# Side-chain replacements in a minibinder for a Cellvibrio DUF2730 protein

The target is a DUF2730 domain-containing protein from Cellvibrio, possibly just one domain of it.

Target sequence: MNIEEIKFGLGTVQWLVMAAIGIYAWVVRRGSASRTESEEKFAELEAQVLAVRERLVALEAEVKNMPTELSVRELIAQLASLKAYQEGNKQQLNTMQHTVNRINDFLLNQR

The site runs along two helical stretches and the turn between them, where hydrophobic side chains lie among polar and charged ones. The binder is an 81-residue minibinder with two helices.

Starting binder: SSPEEQFQRALQKLAAIKKELQQAQETLQDIIEDIEEKVEDGDGDPDEIEEELARANRQIKQLFKISERLDKVEERLEAMV

Here is the predicted structure of the unmutated complex.
Amino acid sequence: MNIEEIKFGLGTVQWLVMAAIGIYAWVVRRGSASRTESEEKFAELEAQVLAVRERLVALEAEVKNMPTELSVRELIAQLASLKAYQEGNKQQLNTMQHTVNRINDFLLNQR
Amino acid sequence: SSPEEQFQRALQKLAAIKKELQQAQETLQDIIEDIEEKVEDGDGDPDEIEEELARANRQIKQLFKISERLDKVEERLEAMV
Repeated sequence: MNIEEIKFGLGTVQWLVMAAIGIYAWVVRRGSASRTESEEKFAELEAQVLAVRERLVALEAEVKNMPTELSVRELIAQLASLKAYQEGNKQQLNTMQHTVNRINDFLLNQR
Repeated sequence: SSPEEQFQRALQKLAAIKKELQQAQETLQDIIEDIEEKVEDGDGDPDEIEEELARANRQIKQLFKISERLDKVEERLEAMV
């Protein structure tokens, strides 16, 4: 092995190391930006869920103390409409649960 | 205030809660779609994706509990009419 083959080999290795560092830095930077966006969305979701829970506690307390003598057909219709609306929410939750389960199963099969 | 007015205010609050619940579910749907895209593209750290899925799943369970409690509130309101 002569000096020219050694110099050529060292330059090739140096270039490969520099390329690997560049690729690694790029991957780390992308991961950091994606992680920040994900955290913002989860923080928003968790704040929304907390707000809903607090209002639900207040409503539960209010309903517990309500009188029981009502006779209004319009109120029956409004309550039925709200039940139908909530069925849509329940279906979306079921779909989301199935999606999360599929992703988990996919990831486990890749391990 | 009258019992009818109290009932009407409870229905208005119930409607608002259900709309806010739908908004939270749409935010969660966005999160799940982002996670799906990462998995399909082979993007991101698998351990971080697993953590995000667990976090999303915990929120799904909380939303199911909220939905169950809403059902009970509706049952109490139905019993009054």

All structures and binding outcomes here come from a model; none is measured. Each variant is built on the template, meaning the best design so far, and compared with it. Replacements are always in the binder, and the residues they contact belong to the target.

## 1. E48Y + V73R

In binder helix 2, E48 forms a salt bridge with target R35, and V73 rests against target L59. Computed binding stays about level. Y48 lies against R35 without the charge pairing, and R73 contacts target E60, so new contacts may offset lost ones.

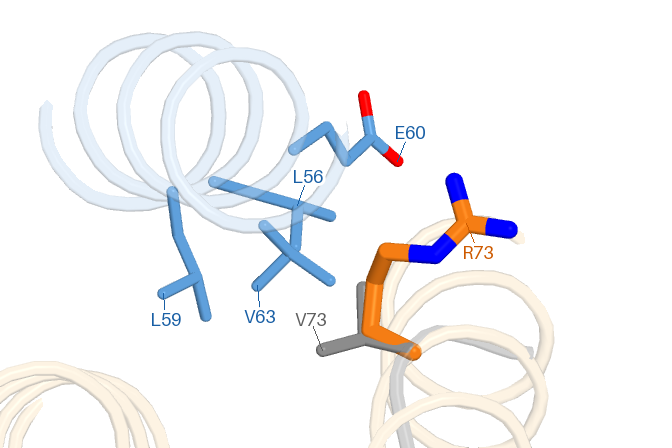
V73R near target L56, L59, E60 and V63, with the old side chain gray, the new one orange and target residues blue. Throughout, dashed lines are the polar contacts of just the one model drawn; only those that persist from model to model count as bonds in the text.

## 2. Q22L + L53I

Q22, in helix 1, hydrogen-bonds to target Y85, while L53, in helix 2, touches target I103. The variant scores alongside the template. L22 shifts to target N89 and I53 adds target N104, suggesting that the bond to Y85 is dispensable.

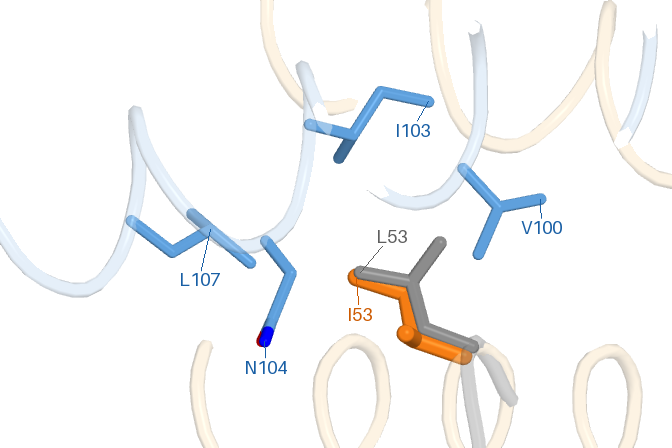
L53I beside target V100, I103, N104 and L107.

## 3. L11F + L53Y

L11, in helix 1, sits against target L75, Q78 and L79, and L53 meets I103. By the model, binding is about as likely as before. F11 trades L75 for L82, and Y53 trades I103 for V100 and N104. Both sites seem to accept a ring without rewarding it.

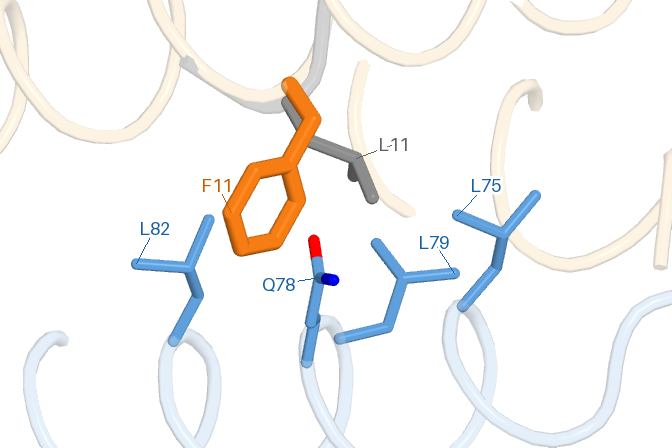
L11F among target L75, Q78, L79 and L82.

## 4. R55N + Q62N

In helix 2, R55 makes salt bridges with target E39 and E46 and touches F42, while Q62 only grazes V49 and R53. The pair is computed to be neutral. N55 retains just F42, and N62 stays marginal. The bridges may be worth little because water competes for their charges.

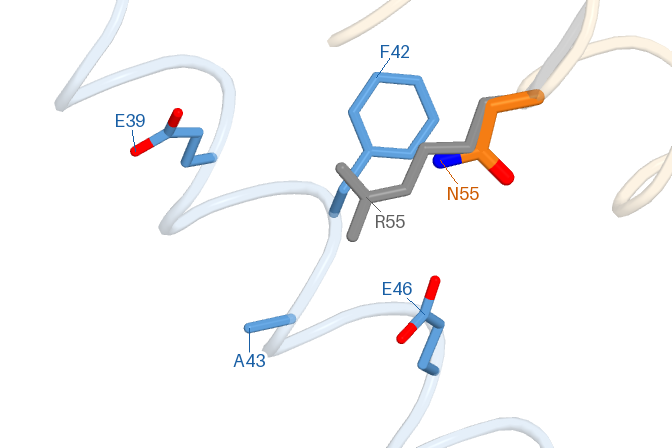
R55N opposite target E39, F42, A43 and E46.

## 5. Q23L + L53R

Q23, in helix 1, scarcely reaches target Q48, and L53 contacts I103. Predicted stability hardly moves. L23 remains peripheral, while R53 spans target V100, I103 and N104, and binder E50 loses its salt bridge to target R111. Wider reach alone appears insufficient.

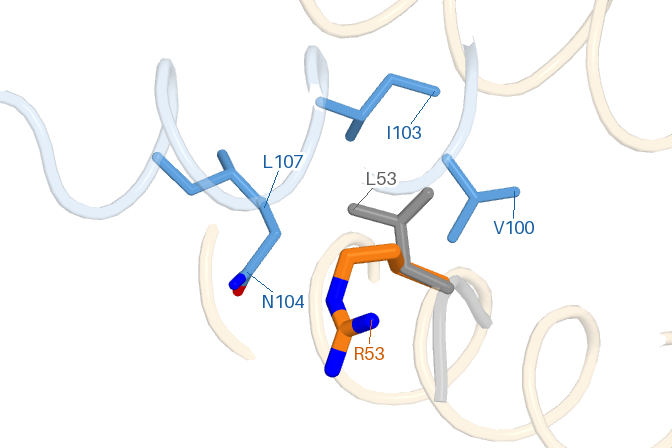
L53R with target V100, I103, N104 and L107.

## 6. Q8P + L11F

Q8 hydrogen-bonds to target Q78, which L11 also touches along with L75 and L79. This variant scores about even with the template. P8 loses the bond, and F11 keeps L75 and L79. Proline usually strains a helix, but may be tolerated this near the start of helix 1.

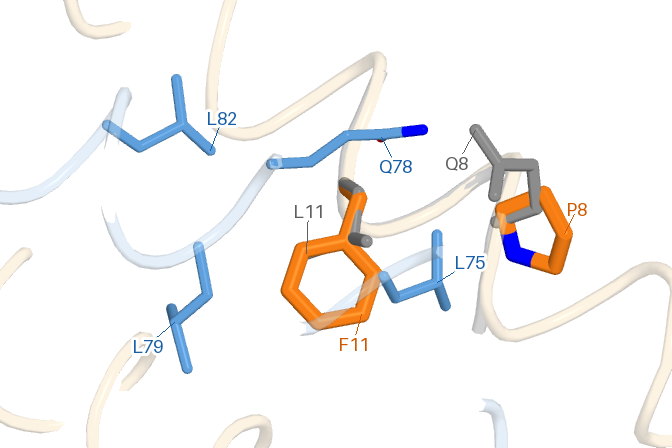
Q8P and L11F beside target L75, Q78, L79 and L82.

## 7. K18M + L53N

K18, in helix 1, lies across target L82, Y85 and Q86 and hydrogen-bonds to the backbone of L82. L53 rests on I103. Computed binding goes up, and this variant becomes the template.

M18 loses the bond to L82 but keeps the packing, plausibly avoiding the cost of partly burying a charge. N53 touches V100 and I103 and hydrogen-bonds to the backbone of V100, a bond not seen with leucine, isoleucine, tyrosine or arginine. Either replacement, or both, could be responsible.

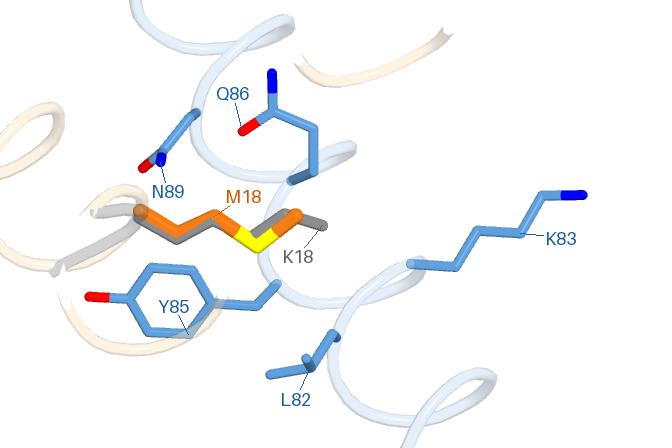
K18M against target L82, K83, Y85, Q86 and N89.

## 8. Q8K + F64K

Q8 now touches target L75 as well as bonding to Q78, and F64, in helix 2, covers target L93 and N94. The model finds little difference from the new template. K8 keeps only L75, while K64 hydrogen-bonds to target Q97, perhaps compensating for the missing ring.

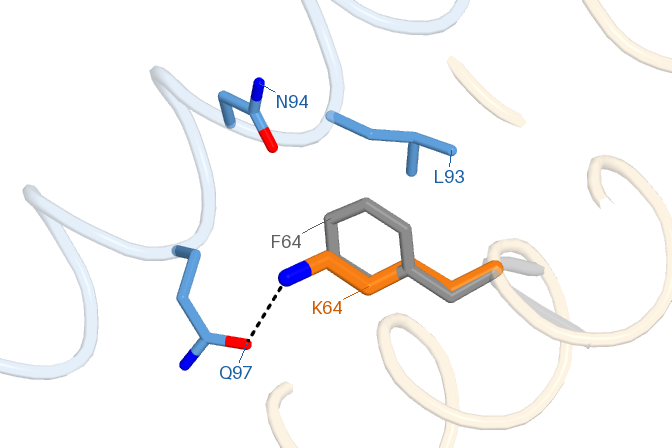
F64K near target L93, N94 and Q97.

## 9. Q59L + F64Q

In helix 2, Q59 meets target L45, and F64 meets L93 and N94. Computed binding holds steady. L59 spreads over target F42, L45 and E46, whereas Q64 keeps only L93, so a gain and a loss may cancel.

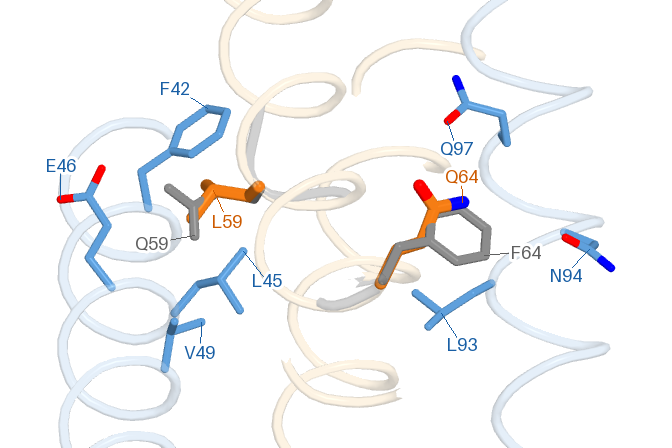
Q59L and F64Q with target F42, L45, E46, V49, L93, N94 and Q97.

## 10. E4K + L11E

Early in helix 1, E4 touches target V72, and L11 contacts L75, Q78 and L79. The complex is predicted to be about equally stable. K4 forms a salt bridge with target E74. E11 lies against Q78, L79 and L82 and hydrogen-bonds to the backbone of L79. This patch may be exposed enough to accept a charge.

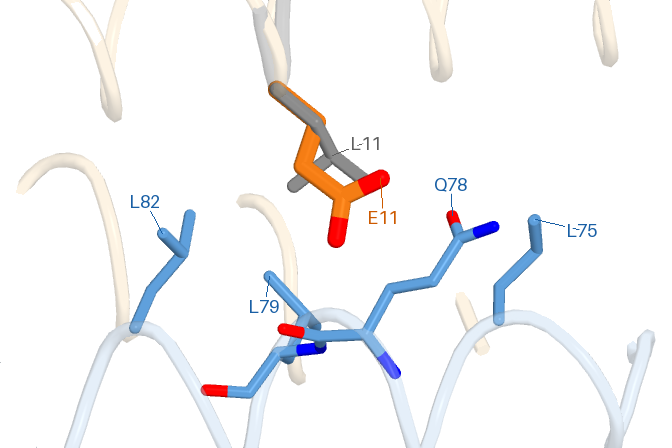
L11E among target L75, Q78, L79 and L82.

## 11. F7W + E52F

F7, in helix 1, nestles against target M66, L70 and L75 at the turn. E52, in helix 2, hydrogen-bonds to target S38 and touches F42. The variant scores level with the template. W7 keeps the same partners, and F52 loses the bond but contacts R35, S38 and F42. Extra bulk apparently adds little.

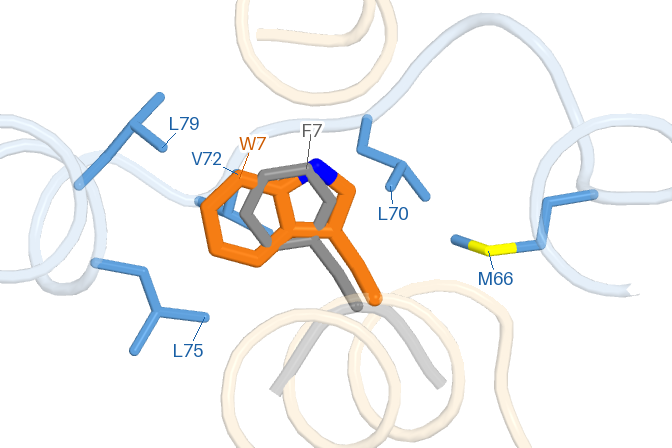
F7W beside target M66, L70, V72, L75 and L79.

## 12. P3W + N53Q

P3, at the start of helix 1, rests on target P67, while N53 bonds to the backbone of V100 and touches V100 and I103. The pair is predicted to destabilize the complex and is not kept.

W3 adds target L70, and Q53 retains the bond while adding N104 and L107, so the contacts do not explain the drop. The longer amide may fit less comfortably, or proline may better suit the helix start, but the two effects cannot be separated.

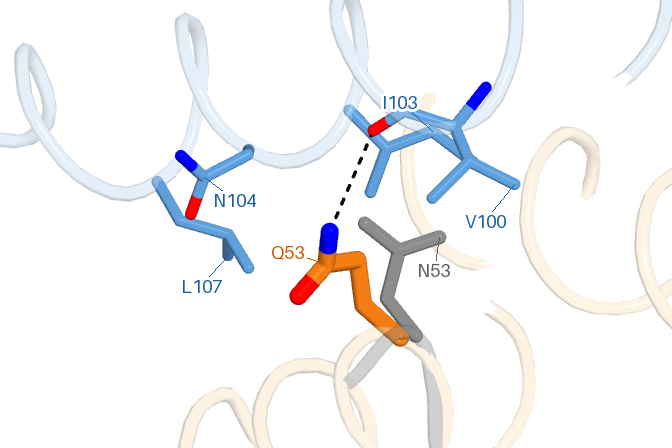
N53Q with target V100, I103, N104 and L107.

## 13. I17V + L21F

In helix 1, I17 contacts target R55 and L59, and L21 only brushes V52, Q86 and N89. Modelled binding is essentially unchanged. The shorter V17 lets go of L59 while F21 settles against N89, possibly an even exchange.

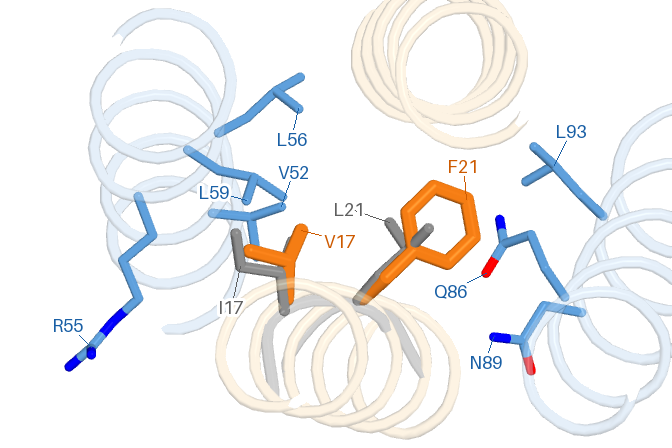
I17V and L21F near target V52, R55, L56, L59, Q86, N89 and L93.

## 14. L21H + R55N

L21 makes only glancing contacts, and binder R55 pairs with target E39 and E46 beside F42. By the model, the variant is no more or less likely to bind. H21 remains marginal and N55 keeps only F42, again suggesting that these salt bridges are optional.

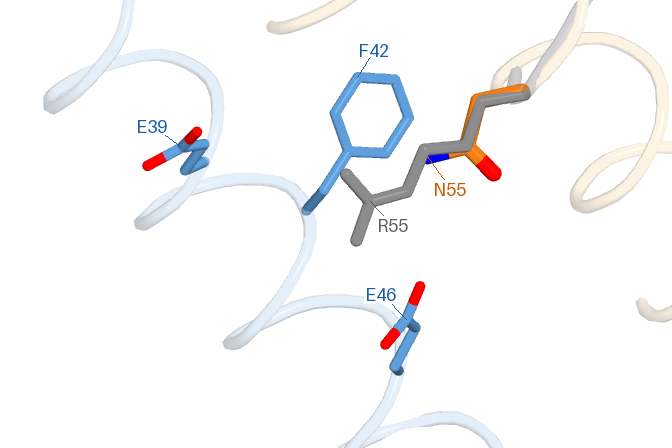
R55N facing target E39, F42 and E46.

## 15. Q8K + F64Q

Q8 engages target L75 and Q78, and F64 lies on L93 and N94. The computed effect is neutral. K8 has no lasting contact and Q64 only skims L93 and Q97, which implies that neither original side chain is essential.

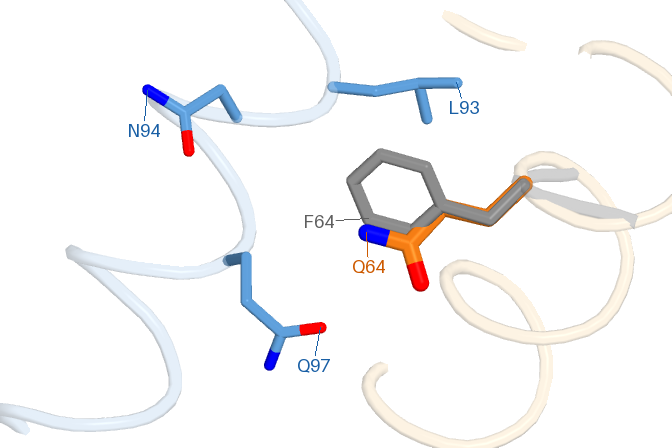
F64Q near target L93, N94 and Q97.

## 16. P46I + V81A

P46, early in helix 2, has no stable target contact, and the terminal V81 touches target I76. The variant scores above the template and replaces it.

I46 just grazes target L107, Q110 and R111, and A81 still touches I76. Binder F7 gains target V72, and binder M80 gains V63 while losing T68. These small shifts offer no clear explanation. Removing proline might let helix 2 settle differently, or alanine might ease the fit at the terminus; neither is tested alone.

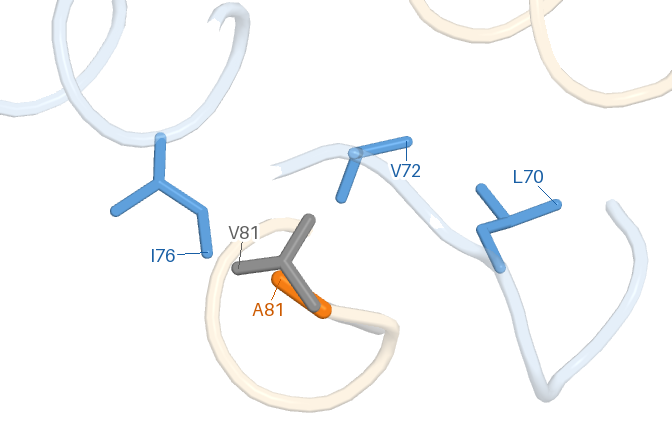
V81A beside target L70, V72 and I76.

## The resulting design

The best design carries K18M + L53N + P46I + V81A. It scores above the starting binder, and its interface is predicted with confidence.

Final binder: SSPEEQFQRALQKLAAIMKELQQAQETLQDIIEDIEEKVEDGDGDIDEIEEENARANRQIKQLFKISERLDKVEERLEAMA

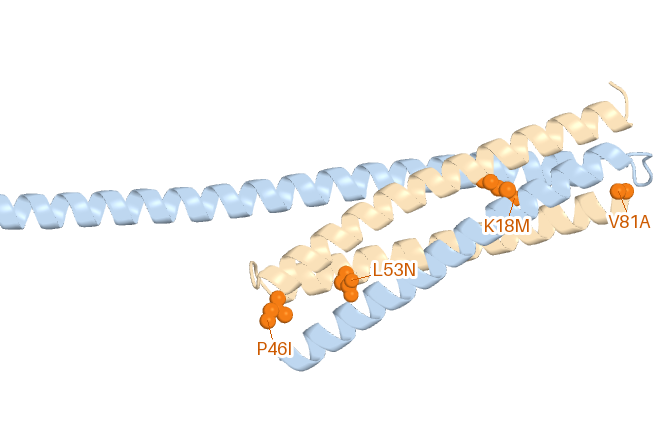
The whole final complex, with the target pale blue, the binder pale orange and side chains that differ from the start as orange spheres.

## What this target wants from a binder

The predictions favor a long hydrophobic face on both binder helices. Binder F7, L77 and M80 gather around target M66; L14, L70 and V73 cover target L56, L59 and L82; and L28, I31, I32, I35 and I60 meet the patches around target L45, M96 and I103. Most of these are never replaced, so their importance is inferred from contacts.

The favored replacements come in pairs. One combines uncharged methionine at binder position 18 with asparagine at 53, a short amide that bonds to the target backbone. The other combines isoleucine at 46 with a small alanine at 81.

Binder positions 8, 11, 21, 55 and 64 tolerate changes in chemistry without predicted gain. Avoid tryptophan at 3 together with glutamine at 53, and do not assume that a larger side chain or an added contact will raise computed binding.